The nanobody covered a surface of its target, a cupin domain-containing protein, made up largely of loops, with a few helical residues and parts of several strands. All structures and binding effects described here were computed, and none was measured.

Target sequence: MAEYTVVKISEVADQAANLGHDPEQFEIRFLRNDLGCEHCGVSLARYSPGFAADGHSHNQQEEIYLLVSGRAQALVGENEVVELEPWTAIRVPPETPRALRGVGEEDAIFVKIGAPNTGPGDGRGVPEGFGWQD

Starting nanobody: AVQLQASGGGFVQPGGSLRLSCAASGFTFSYAIINWFRQAPGKEREFVSEIRGAGGSTYYADSVKGRFTISRDNSKNTVYLQMNSLRAEDTATYYCAKKGYDIDGRNSFYYWGQGTQVTVSS

Numbering is sequential along each chain and follows no antibody scheme. In the starting model, CDR1 lay against target residues Leu19 to Pro23, and Arg52 of CDR2 hydrogen-bonded to the backbone of target Asn18. CDR3 supplied the remaining contacts, including salt bridges from Lys98 to target Asp54 and from Asp104 to target Arg32. Each mutant was built from and compared with the baseline, the best design up to that point; all substitutions were in the binder.

## Mutant 1: positions 32, 101 and 111

Glutamine in place of Ala32, leucine in place of Tyr101 and arginine in place of Tyr111 greatly reduced predicted binding. Tyr101 had rested on target Leu19, and Tyr111 had lain against target Asp54 while hydrogen-bonding to the backbone of target Gly55. Ala32 had only grazed target Gly20. The mutant could not be placed reliably, so the loss of two aromatic contacts was only a possible explanation.

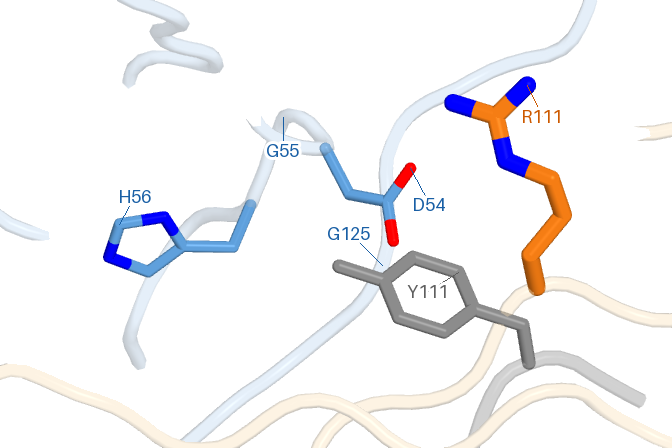
Arginine (orange) in place of Tyr111 (gray), with target Asp54, Gly55, His56 and Gly125 (blue). Dashes in these pictures mark polar contacts in a single prediction; the text goes by what most predictions agree on, which may be fewer bonds.

## Mutant 2: positions 101 and 109

With phenylalanine in place of Tyr101 and tyrosine in place of Phe109, the nanobody was expected to bind less tightly. Phe101 still met target Leu19, and Tyr109 kept target His56 and Gly123 while adding Arg124. One ring had lost a hydroxyl group and the other had gained one, but the contacts did not explain the decline.

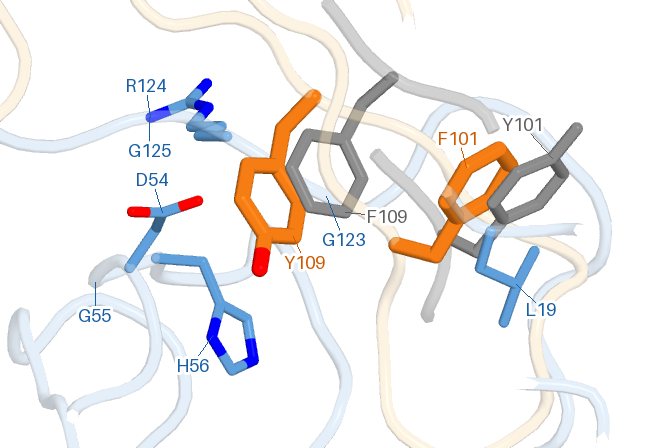
Phenylalanine at 101 and tyrosine at 109, with target residues including Leu19, His56, Gly123 and Arg124.

## Mutant 3: positions 101, 103 and 107

Given phenylalanine in place of Tyr101, leucine in place of Ile103 and tyrosine in place of Asn107, modelled binding was enhanced. Phe101 stayed on target Leu19. Leu103 retained the backbone hydrogen bond to target Ser43 and the packing against target Lys112 and Ile113, exchanging Glu63 for Gly41 and Gly114. Tyr107 covered target Gly119 as well as Pro120, which the asparagine had already touched.

Glycine and proline offer surfaces against which an aromatic ring can lie, so the tyrosine may have suited this loop, although no substitution could be credited alone. All three entered the baseline.

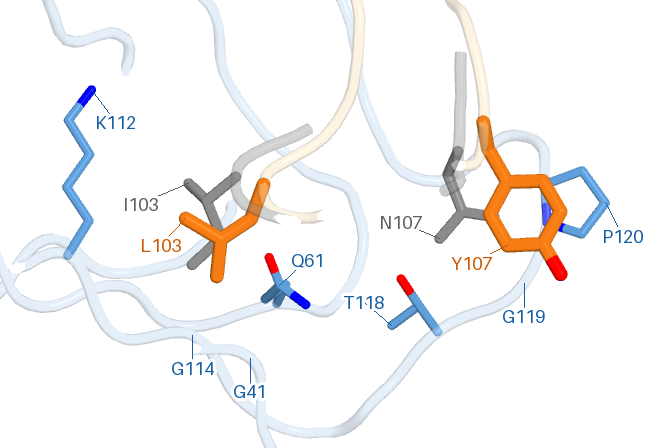
Leucine at 103 and tyrosine at 107, with target residues including Gly41, Lys112, Gly119 and Pro120.

## Mutant 4: position 109

Once tryptophan stood in place of Phe109, the computed interaction remained about as strong as before. Both rings contacted target His56, Gly123 and Arg124. The larger one had found no additional partner, and the baseline kept phenylalanine.

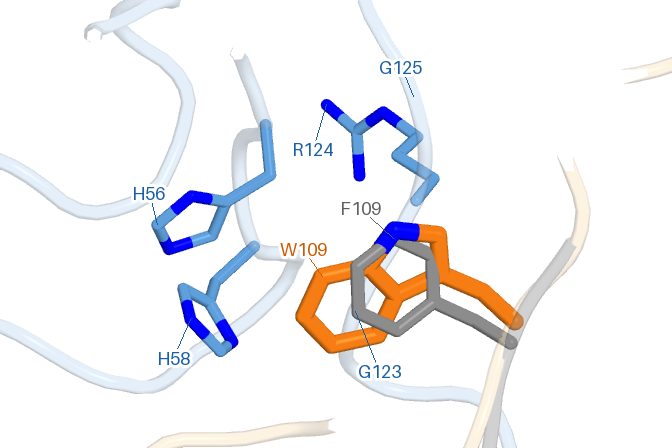
Tryptophan in place of Phe109, near target His56, His58 and Gly123 to Gly125.

## Mutant 5: position 33

The effect of leucine in place of Ile33 was to reduce predicted binding. Isoleucine had packed against target Leu19 and Gly20, whereas leucine only brushed them, and binder Arg52 lost its hydrogen bond to target Asn18. Since these side chains are isomers, shape was the likely cause: isoleucine branches nearer the backbone, which apparently fitted this patch better.

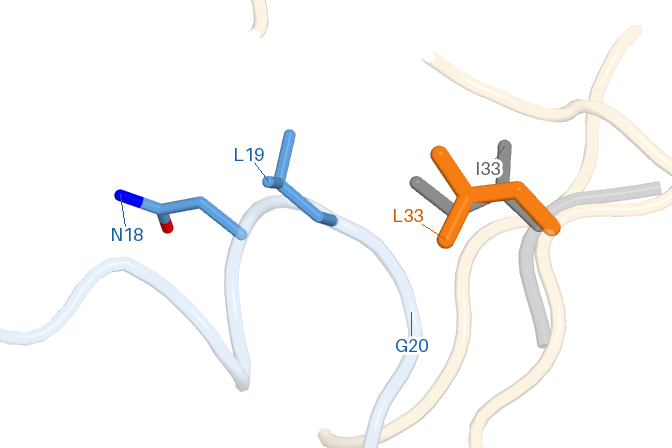
Leucine in place of Ile33, beside target Asn18, Leu19 and Gly20.

## Mutant 6: positions 108 and 109

After receiving proline in place of Ser108 and tryptophan in place of Phe109, the nanobody was predicted to bind more tightly. Neither residue at 108 made lasting contact with the target, and Trp109 kept the partners of phenylalanine. Nearby, binder Arg106 gained a hydrogen bond to target Asn117.

Tryptophan alone had made little difference in mutant 4, which pointed to the proline, acting by itself or together with the larger ring. Proline restricts backbone rotation and may have steadied CDR3 in its bound shape. Both substitutions were carried forward.

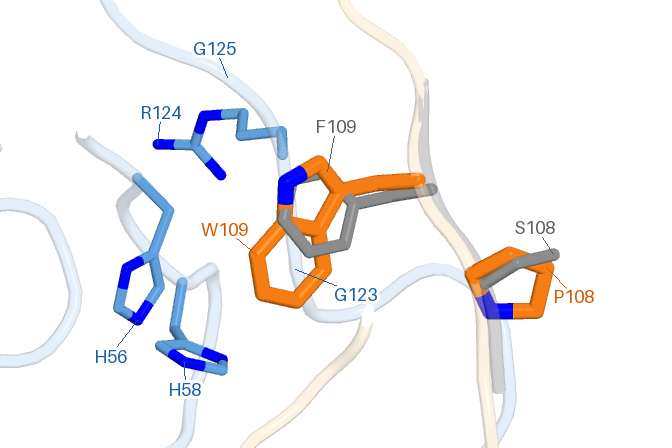
Proline at 108 and tryptophan at 109, with target His56, His58 and Gly123 to Gly125.

## Mutant 7: positions 103, 107 and 109

With isoleucine in place of Leu103, asparagine in place of Tyr107 and tyrosine in place of Trp109, modelled binding was sharply reduced. Ile103 lacked the backbone hydrogen bond to target Ser43, although it had made one in the starting design. Asn107 bonded to the backbone of target Gly119 and Gly121, and Tyr109 kept the partners of tryptophan. Elsewhere, binder Val2 lost contact with target Asp54. The new hydrogen bonds, which must compete with water, seemingly did not repay the lost packing.

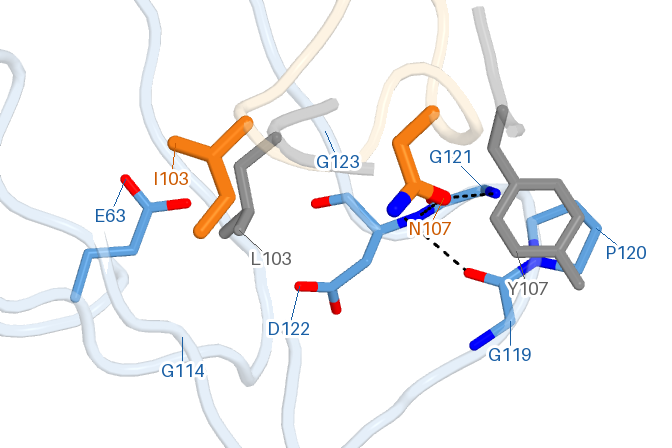
Isoleucine at 103 and asparagine at 107, with target Glu63, Gly114 and Gly119 to Gly123.

## Mutant 8: positions 55, 107 and 109

Once the binder carried aspartate in place of Gly55, asparagine in place of Tyr107 and tyrosine in place of Trp109, the predicted interaction was severely undermined. Position 55 had no stable target partner before or after. Asn107 hydrogen-bonded to the backbone of target Gly121 and Asp122 but no longer covered Gly119, and Tyr109 lost target Gly123. These shifts suggested that the trouble lay in CDR3.

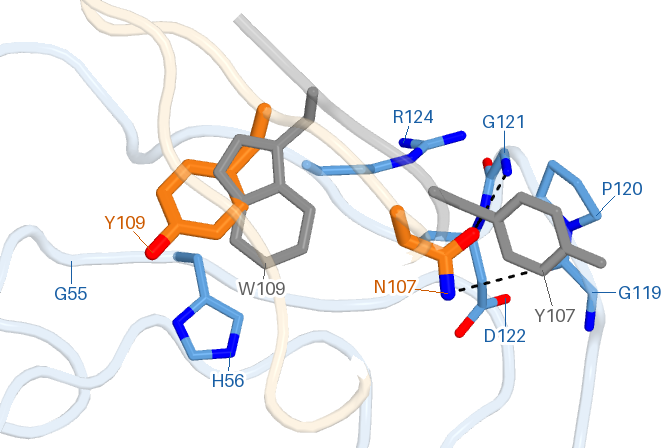
Asparagine at 107 and tyrosine at 109, with target residues including His56, Gly119 to Asp122 and Arg124.

## Mutant 9: position 32

Serine in place of Ala32 did essentially nothing to computed binding. Either side chain merely skimmed target Gly20, so the added hydroxyl presumably had little to gain or disturb. The baseline retained alanine.

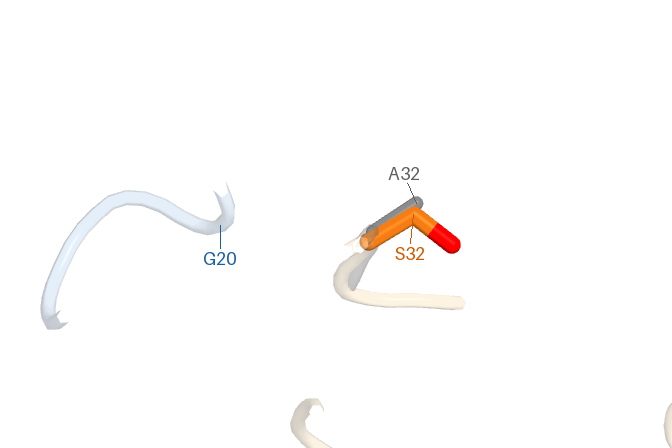
Serine in place of Ala32, next to target Gly20.

## Mutant 10: positions 103 and 106

With aspartate in place of Leu103 and glutamate in place of Arg106, the nanobody was expected to bind far less tightly. Leu103 had contacted target Gly41, Ser43 and Glu63; aspartate gave up those interactions and brought a negative charge close to that glutamate. Glu106 replaced a like-charge pairing with a salt bridge to target Arg32, but lost the hydrogen bond to target Asn117. Repulsion and lost packing at 103 probably outweighed the new bridge, though the substitutions were not tested separately.

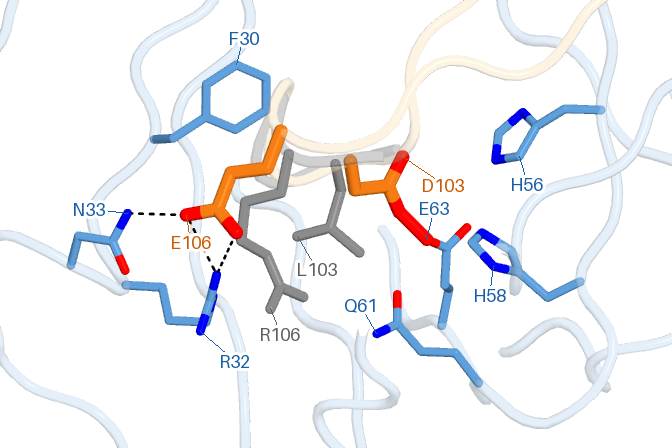
Aspartate at 103 and glutamate at 106, with target residues including Arg32, His58 and Glu63.

## Mutant 11: positions 107 and 109

Given asparagine in place of Tyr107 and tyrosine in place of Trp109, predicted binding fell steeply. Asn107 traded packing against target Gly119 for contact with Asp122 and a hydrogen bond to the Gly121 backbone. Tyr109 kept the same partners, while binder Val2 and Tyr111 lost target Asp54 and Gly125, respectively. This pair, also present in mutants 7 and 8, was therefore sufficient for a large decline, although the share of each position remained unknown.

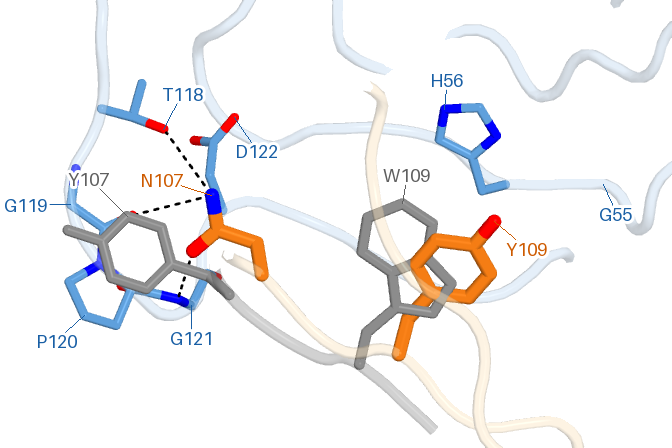
Asparagine at 107 and tyrosine at 109, with target Gly55, His56 and Thr118 to Asp122.

## Mutant 12: positions 28, 106 and 107

Once tyrosine was put in place of Thr28, serine in place of Arg106 and asparagine in place of Tyr107, the modelled interaction was greatly weakened. In the baseline, Thr28 had hydrogen-bonded to target Gln25, Arg106 had met target Arg32 and Asn117, and Tyr107 had covered target Gly119 and Pro120. No dependable bound structure emerged. Removing Tyr107 had again accompanied a large loss, but again alongside other changes.

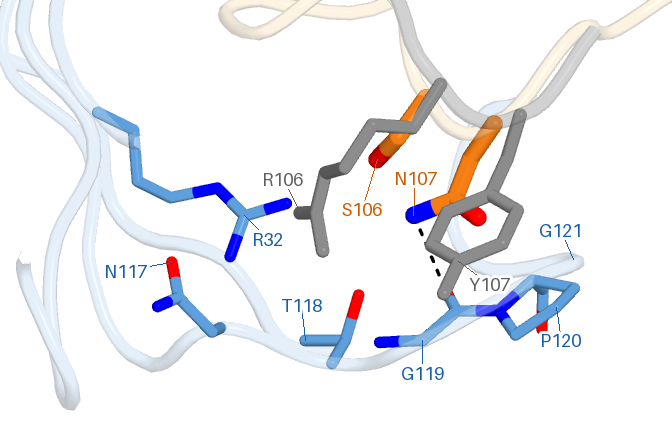
Serine at 106 and asparagine at 107, with target Arg32 and Asn117 to Gly121.

## Mutant 13: positions 101 and 105

Serine in place of Phe101 and aspartate in place of Gly105 cut predicted binding severely. Phe101 had rested on target Leu19, and Gly105 had lightly touched target Phe30. Serine would offer little to a hydrophobic partner, and aspartate might crowd or strain the loop, but the mutant's placement was too uncertain to confirm either idea.

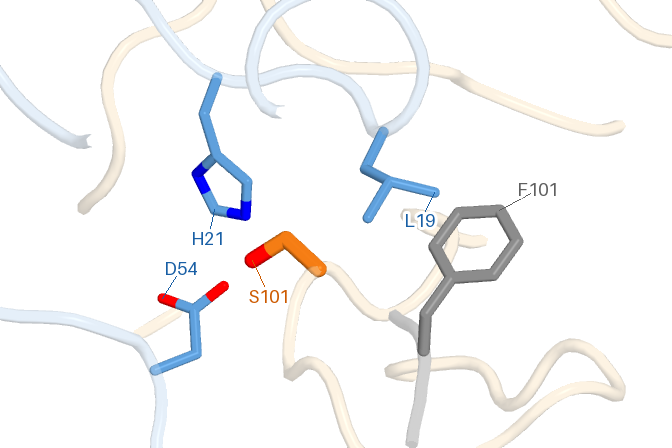
Serine in place of Phe101, overlaid on the baseline pose, with target Leu19, His21 and Asp54.

## Mutant 14: position 109

With glutamine in place of Trp109, the nanobody was predicted to bind much more weakly. Tryptophan had packed against target His56, Gly123 and Arg124, and without it no convincing complex was obtained. This single substitution isolated the position: a flexible, polar side chain apparently could not replace the broad ring surface of tryptophan or phenylalanine.

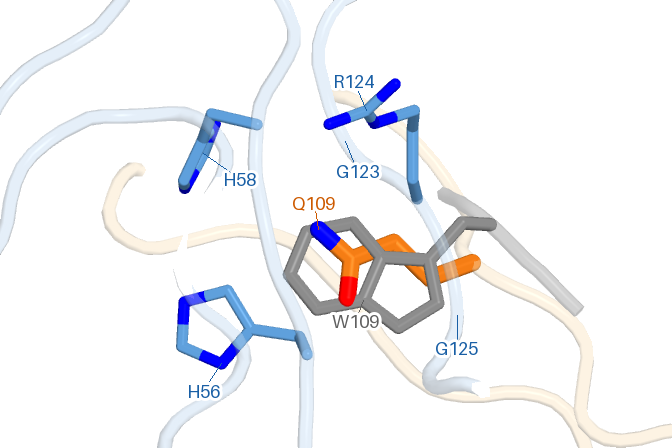
Glutamine in place of Trp109, with target His56, His58 and Gly123 to Gly125.

## Mutant 15: position 52

Given lysine in place of Arg52, computed binding was roughly maintained. Lysine kept the positive charge but scarcely reached target Asn18, losing the hydrogen bond to its backbone. That bond thus seemed to contribute little, which also made lost packing the likelier explanation for mutant 5. Arginine stayed in the baseline.

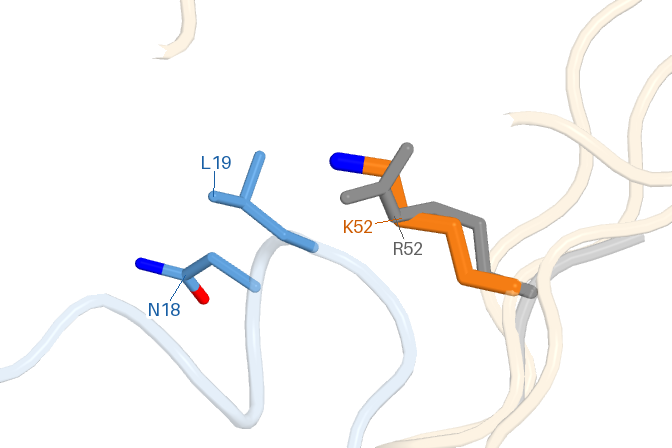
Lysine in place of Arg52, near target Asn18 and Leu19.

## Mutant 16: position 102

Once glycine stood in place of Asp102, the predicted interaction was strengthened. Both residues made only glancing contact with target Phe30. Binder Tyr107 gained target Thr118, while binder Asp104, Arg106 and Tyr111 each lost an interaction, with target Arg32, Asn117 and Gly55 respectively. These contacts did not account for the gain; removing a charge or freeing the backbone may have let CDR3 settle more comfortably. The substitution was kept.

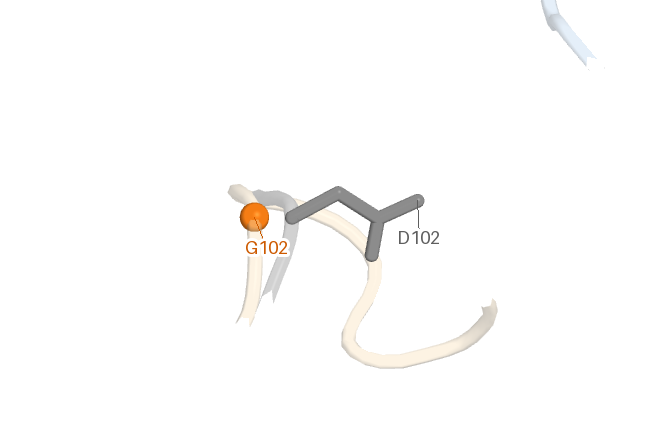
Glycine in place of Asp102, with no target residue near enough to be shown.

## The resulting design

Mutant 16 was the best design overall, with far better predicted binding than the start and a confidently modelled interface. It carried Phe101, Gly102, Leu103, Tyr107, Pro108 and Trp109 as substitutions, all in CDR3.

Final nanobody: AVQLQASGGGFVQPGGSLRLSCAASGFTFSYAIINWFRQAPGKEREFVSEIRGAGGSTYYADSVKGRFTISRDNSKNTVYLQMNSLRAEDTATYYCAKKGFGLDGRYPWYYWGQGTQVTVSS

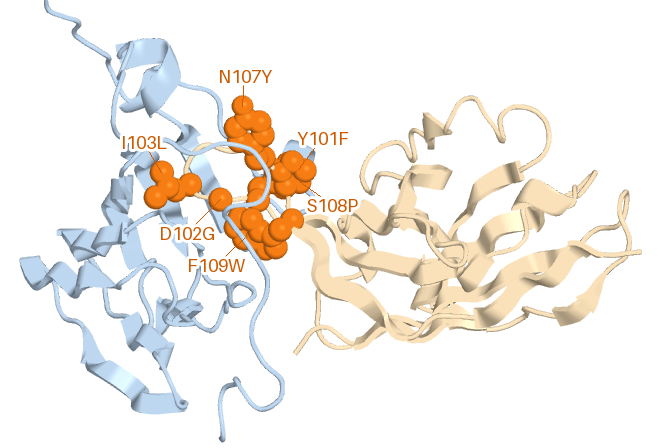
The final complex, with the target pale blue, the binder pale orange and the substituted side chains as orange spheres.

The predictions favored a binder that presented nonpolar and aromatic surfaces from CDR3: a ring at 101 against target Leu19, leucine at 103 against the strands, tyrosine at 107 over target Thr118 to Pro120, and tryptophan or phenylalanine at 109 against target His56, Gly123 and Arg124. They also favored isoleucine at 33, and glycine at 102 and proline at 108, the latter two probably for loop shape. Binder Thr28, Tyr31, Lys98 and Tyr111 kept their places in the interface but were never tested singly, while positions 32 and 52 tolerated conservative changes.

The predictions argued against leucine at 33 and glutamine at 109. On the weaker evidence of combined substitutions, they also disfavored a negative charge at 103 beside target Glu63, tyrosine at 109, and removal of the rings at 101, 107 or 111.